Designing a minibinder for a Colwellia cytochrome P460 domain-containing protein

The target was a cytochrome P460 domain-containing protein from Colwellia: MLKFSTNTLNRLKIAVVILFLLPFHTMAETAATSSGKAVDNEYAAKVWQYMVNNKLVGDGRIRSYPFVGNRPHGSIQEVISTNAEIDGQKGKLIVKHNYGAKEELTPHKVYSDDQADNYVALTIMFQRENGYDSSNSNWFWAEYYPDGSIINYQGVDLSGRSEMCLGCHTPLGGEDREVLNGASK

The starting binder was: MKIQLIVYDSKDVEEIYKLAKEKLPNAEVEVIYLEDPDDEPPLKVISVSDGEHAEFTSKEDAEKFIELLA

The two are predicted to dock like this:
Amino acid sequence: MLKFSTNTLNRLKIAVVILFLLPFHTMAETAATSSGKAVDNEYAAKVWQYMVNNKLVGDGRIRSYPFVGNRPHGSIQEVISTNAEIDGQKGKLIVKHNYGAKEELTPHKVYSDDQADNYVALTIMFQRENGYDSSNSNWFWAEYYPDGSIINYQGVDLSGRSEMCLGCHTPLGGEDREVLNGASK
Amino acid sequence: MKIQLIVYDSKDVEEIYKLAKEKLPNAEVEVIYLEDPDDEPPLKVISVSDGEHAEFTSKEDAEKFIELLA
């Protein structure tokens, strides 16, 4: 179950809740026309292959300094922001490795020790072409299990123009939709 | 492309700088030395070019990132 909290949404409830009330009825279907489709999953697989080919996932990947994260992405996170070309489309690619809180984790433990049992998900944002999703900076979203398969949440594959991802990234990330966009914590 | 190498207390920055100049010959590469602010690992390398960025505590990871940018 996504334990994503309403607390963050409450901080912005006046502007966001009012604007989102009508769309929330269609969001009860959670994959309203634009996310979790076969084409979205196929594209997410291309993003995954790019990451494999460029040492952004898997053994021997580029390690950045981990930081204490915010919910729902796990207690410790590690992020790289880069420019990528995927299926002929050039754009910004943000790759985040998320470690769960089975027990006490710290950035140092995640960097230094084998934490495979605590590695829960990889999340990405890839900026697609103009017109893909202009209201949201054209972000393609995906969330993967550590093996590269796409996470399915309550019957919806987490790929594409995901309203679930935007539920937090809109109020917290502003126009750029980026959250925790920084070098350090 | 502009690359900033922000170094808190690392002796590896010269090798990283040379690699950046070799792999990204058209990049403007700047080294910024900062005092080590706390118990963090002494080496962080940040690329701030077109929104690309990462922080590192090892020379090897910083070098892999430079290769990615190339």

All structures and binding outcomes here were predicted by computation, not measured.

We began with D61->Q in the binder's second helix, which our model suggested greatly hindered recognition of the target. D61 had rested against target R63 and hydrogen-bonded to its backbone and to target Y111. The variant could not be placed reliably, so we can only infer that those bonds favored a short, charged acceptor.

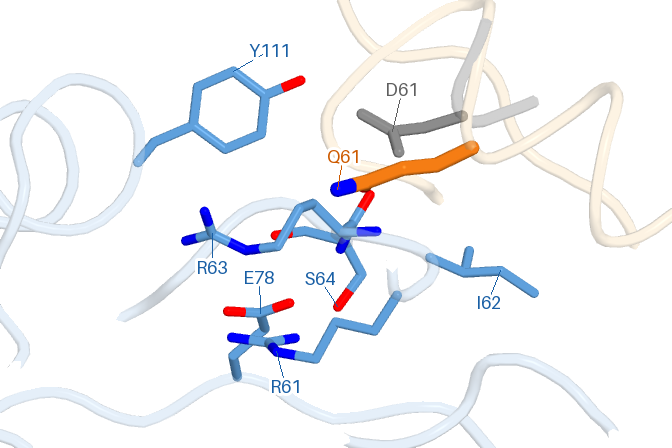
D61->Q laid onto the earlier pose near target R63 and Y111, with the old side chain gray, the new one orange and target residues blue. Here and below, any dashes link polar atoms that lie close in one sampled model; the text counts only contacts that most of the models share.

At the same position, D61->Y was predicted to bind worse than the starting design. Again no dependable pose emerged. A bulky ring was probably a poor substitute for the compact carboxylate linking target R63 and Y111.

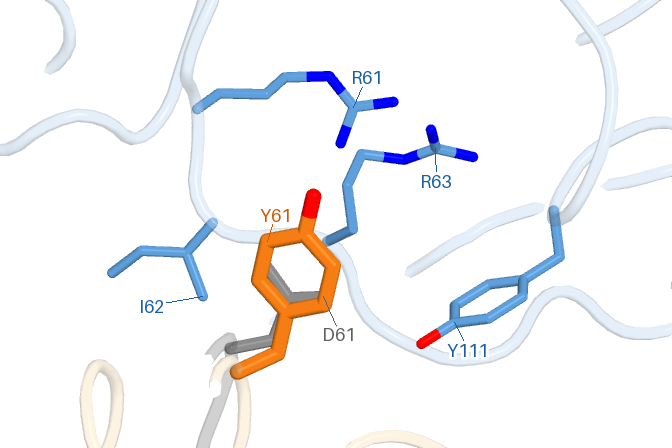
D61->Y near target R63 and Y111.

For E52->M, in the binder's fourth strand, the computed verdict was strongly detrimental. E52 had lain against target T82 and N83, hydrogen-bonding to both the side chain and backbone of N83. Methionine could not replace those bonds, which may be why the pose became uncertain.

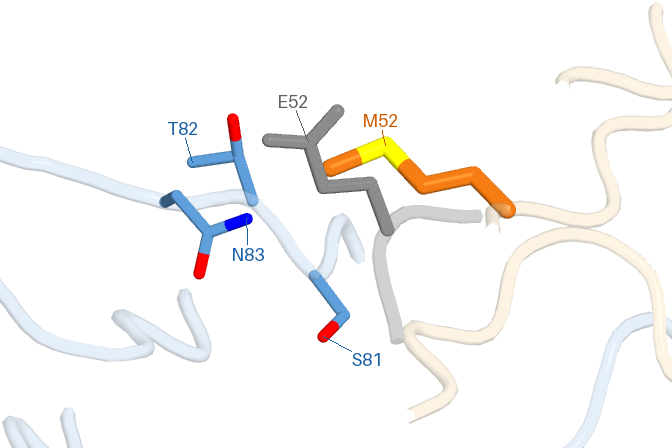
E52->M laid onto the earlier pose beside target S81, T82 and N83.

With I46->P in the third strand, predicted affinity fell and the binder's placement was unclear. I46 had no lasting contact with the target, so contacts did not explain this. Proline lacks a backbone NH and may have disturbed the binder's own sheet.

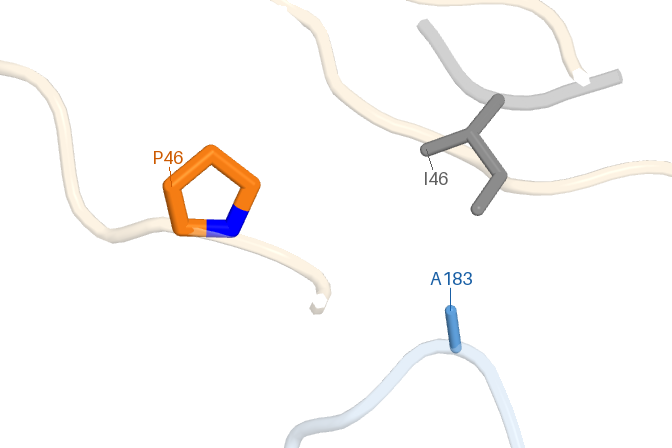
I46->P laid onto the earlier pose, with target A183.

Our model suggested that F56->E, in the fourth strand, severely hindered recognition. F56 had only brushed target I62, R63 and S64, yet the variant had no trustworthy pose. Perhaps the ring supported the binder's fold in a way a charged group could not. The starting sequence remained the working design.

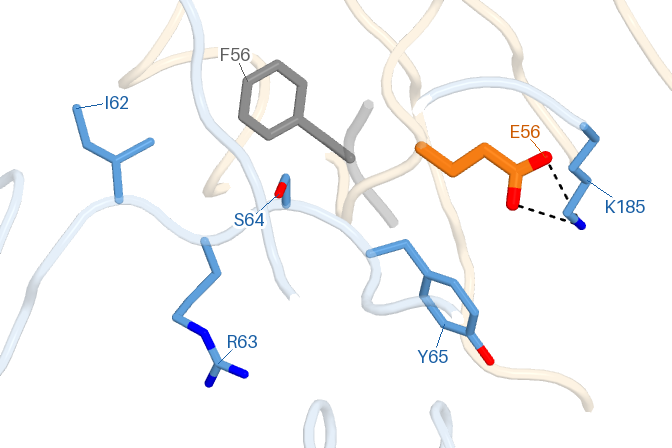
F56->E near target I62, R63, S64 and Y65.

The next design paired T57->G in a loop with K64->R in the second helix, and was predicted to be better. Glycine gave up threonine's hydrogen bond to target Y111 and most of its packing on target Y65 and Y111, but the backbone of binder S58 now bonded to Y111. Like the lysine, R64 lay against target I62 and bonded to the backbone of target G60, and its forked tip also reached the backbone of target R61. Either change could have helped, and both entered the working design.

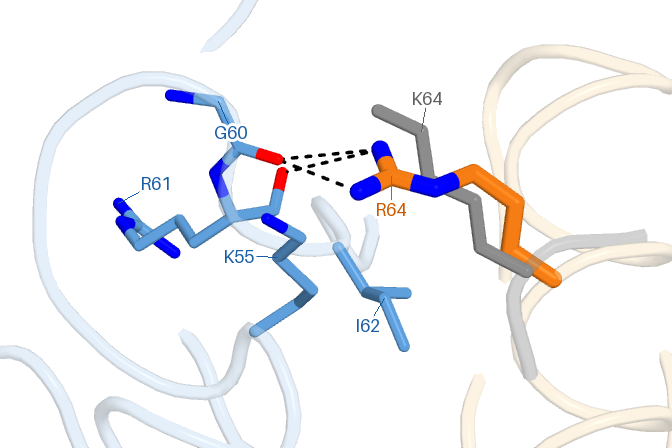
K64->R beside target G60, R61 and I62.

For E55->V in the fourth strand together with R64->N, the computed verdict was essentially no difference. Valine kept the main-chain hydrogen bond to target Y65, which needs no particular side chain. The shorter N64 still touched target I62 but lost the bonds to target G60 and R61. Those bonds may have been dispensable, or valine may have compensated. We kept neither change.

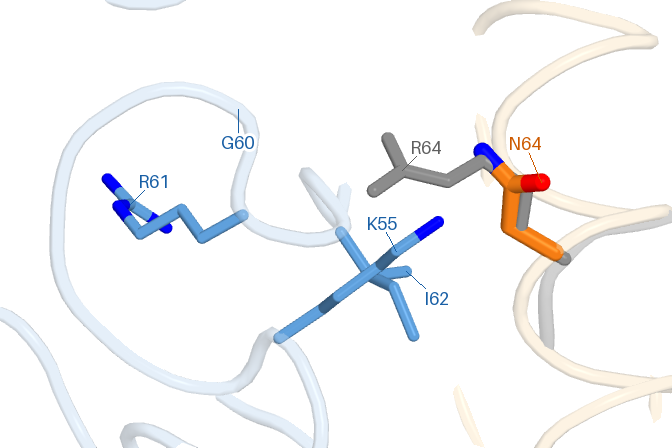
R64->N beside target G60, R61 and I62.

With E52->D, predicted affinity dropped below that of the working design. The shorter acid left target T82 and N83, hydrogen-bonded to target S81 and formed a salt bridge with target K92. It also came near the like charge of target E178, and binder G51 lost its backbone bond to S81. Those costs apparently outweighed the salt bridge.

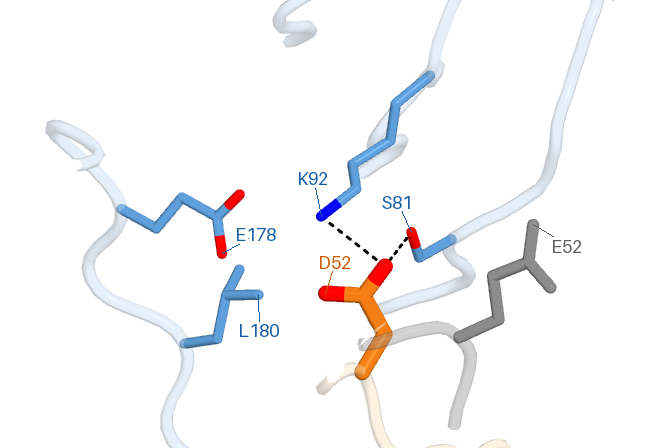
E52->D near target S81, K92 and E178, with the old binder laid onto the new pose.

Our model suggested that E52->M combined with F65->Y, in the second helix, enhanced recognition. M52 lay along target S81, T82 and N83 without glutamate's hydrogen bonds, and binder G51 lost its bond to S81. Binder Y65 kept the ring's contact with target I80 and added a hydrogen bond to the S81 backbone. Methionine alone had fared very poorly in the starting design, so its effect seemed to depend on context, perhaps on this new bond or on the changes already adopted. We carried both forward.

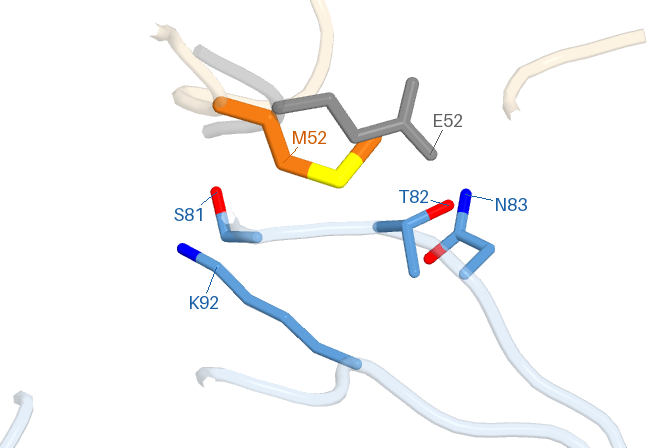
E52->M beside target S81, T82, N83 and K92.

Then came A54->M in the fourth strand, predicted to be about equivalent to the working design. Alanine had only grazed target S64 and V79, whereas methionine packed against target V79 and I80. The binder shifted, however, losing several contacts, including the bond from its D61 to the target R63 backbone. Gains and losses seemed to cancel, and we kept alanine.

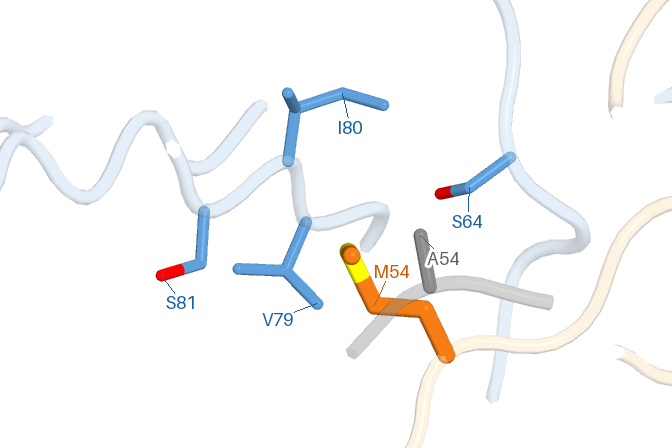
A54->M near target S64, V79, I80 and S81.

For A54->N, the computed verdict was strongly beneficial. The small amide hydrogen-bonded to the backbone of target S81, which alanine's methyl group could not do. Binder P42 and L43 also settled against target Y65, and the backbone of binder G51 bonded to target K92. One well-placed polar group appeared to seat the surrounding interface better, and this became the working design.

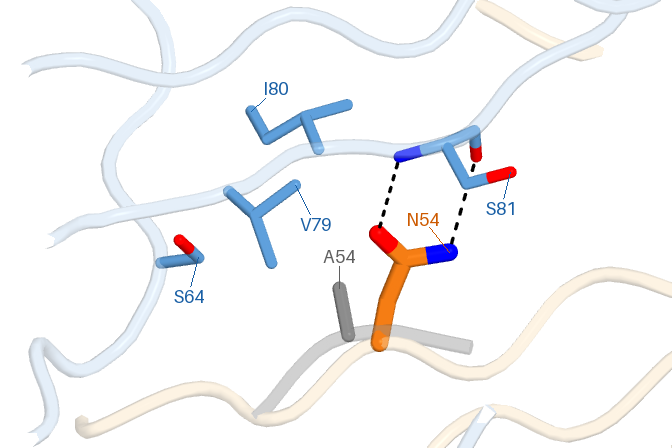
A54->N near target S64, V79, I80 and S81.

With F56->W and the second-helix change L68->P together, predicted affinity fell sharply and no reliable pose remained. F56 had rested on target S64, and L68 against target N54, I62 and T82. Tryptophan may have been too large, and proline may have distorted the helix while removing leucine's packing. This design could not separate the two.

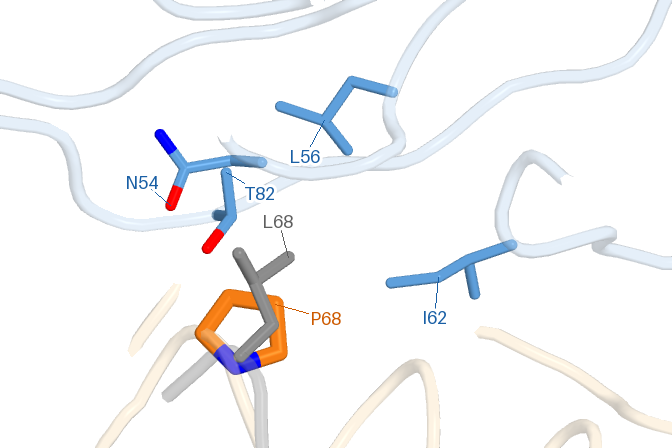
L68->P laid onto the earlier pose near target N54, L56, I62 and T82.

Our model suggested that N54->L on the binder greatly hindered recognition. Leucine, similar in size but nonpolar, touched target V79 and could not bond to the S81 backbone. Despite new packing elsewhere, binder P42 left target Y65 and binder G51 lost its bond to target K92. As with methionine, hydrophobic contact here did not seem to deliver what the amide did.

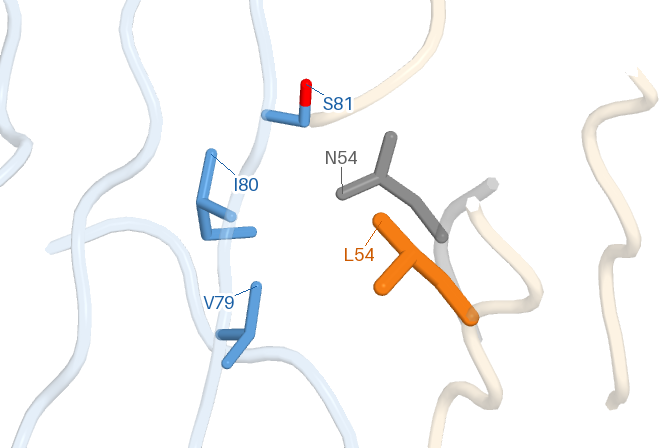
N54->L beside target V79, I80 and S81.

F56->Y was predicted to be far worse than the working design. Tyrosine kept the contact with target S64 and added one with target R63. But binder P42 and L43 both came off target Y65, and the backbone bond to target K92 moved from binder G51 to D50. The extra hydroxyl may have been enough to unsettle a close fit.

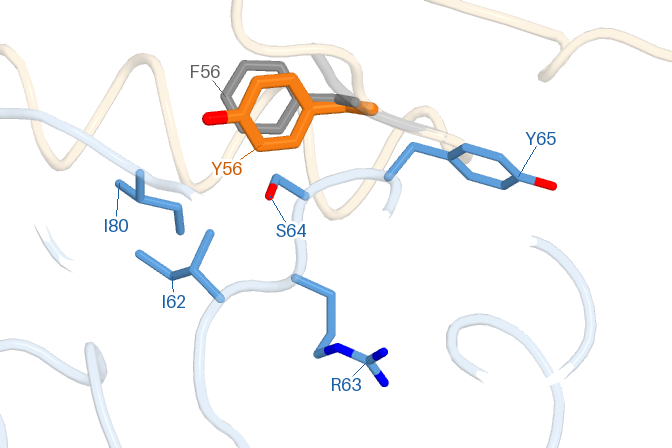
F56->Y near target I62, R63, S64, Y65 and I80.

For F56->E with D61->E, the computed verdict was strongly detrimental, and the pose was unresolved. The pair removed the ring on target S64 and lengthened the acid that had touched target R63 and bonded to target Y111. F56->E had already been very damaging alone, so this told us little about glutamate at 61.

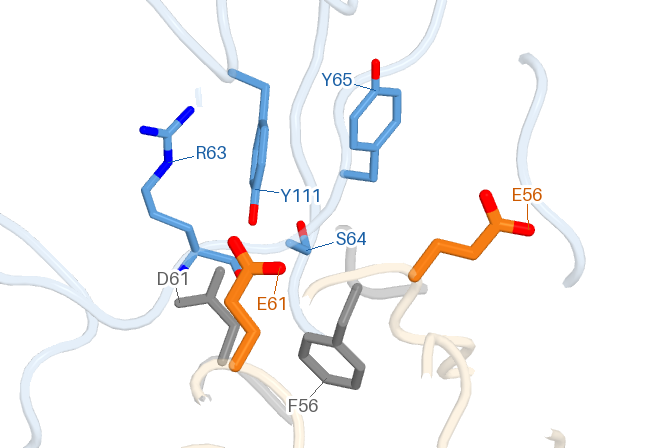
F56->E and D61->E laid onto the earlier pose near target R63, S64, Y65 and Y111.

With M52->R and R64->K, predicted affinity dropped far below that of the working design. R52 hydrogen-bonded to target N83 but lost methionine's contact with target K92, possibly through charge repulsion. K64 still touched target I62 but made neither of arginine's bonds to target G60 and R61. Binder P42, L43 and G51 also lost their contacts. Neither change could be blamed alone, and neither was kept.

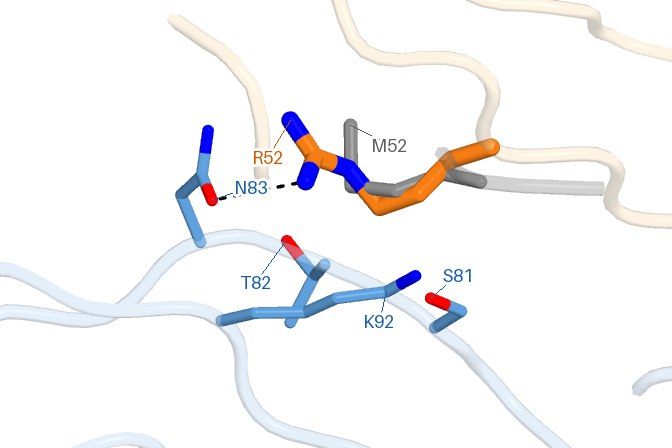
M52->R beside target S81, T82, N83 and K92.

The best design overall therefore carried E52->M, A54->N, T57->G, K64->R and F65->Y. It was predicted to bind far better than the start, with a confidently modelled interface: MKIQLIVYDSKDVEEIYKLAKEKLPNAEVEVIYLEDPDDEPPLKVISVSDGMHNEFGSKEDAERYIELLA

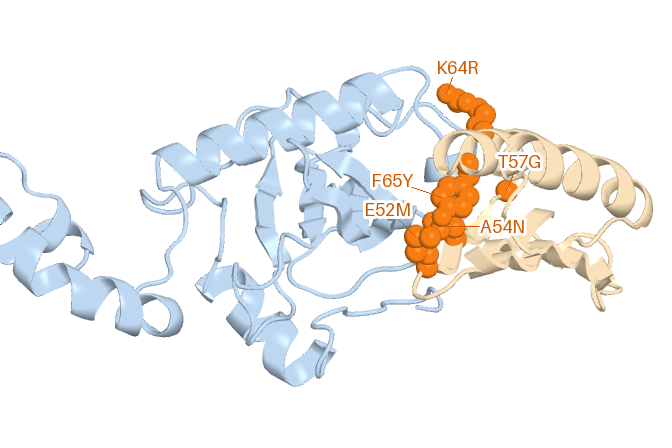
The final complex, with the target pale blue, the binder pale orange and the changed side chains as orange spheres.

So what did this target want? The predictions favored hydrogen bonds to its exposed backbone, surrounded by close packing. The clearest case was a small amide at binder position 54, bonding to target S81. Tyrosine at binder 65 reached the same residue's backbone while covering target I80, and was favored together with methionine at 52, which lay across target S81 to N83 and K92.

The predictions also favored keeping aspartate at binder 61, by target R63 and Y111, and phenylalanine at 56, against target S64. Arginine at 64 with glycine at 57 was a useful pair, although the arginine was not shown to be essential. Binder 55 contributed a main-chain bond with either side chain tried. Leucine at 68 supplied packing, as did binder P42 and L43 against target Y65.

The predictions argued against nonpolar replacements for the asparagine at 54, glutamine or tyrosine at 61, added polarity at 56, aspartate at 52 and proline in the third strand. Arginine at 52, tryptophan at 56 and proline at 68 were suspect too, though each was tried only alongside another change.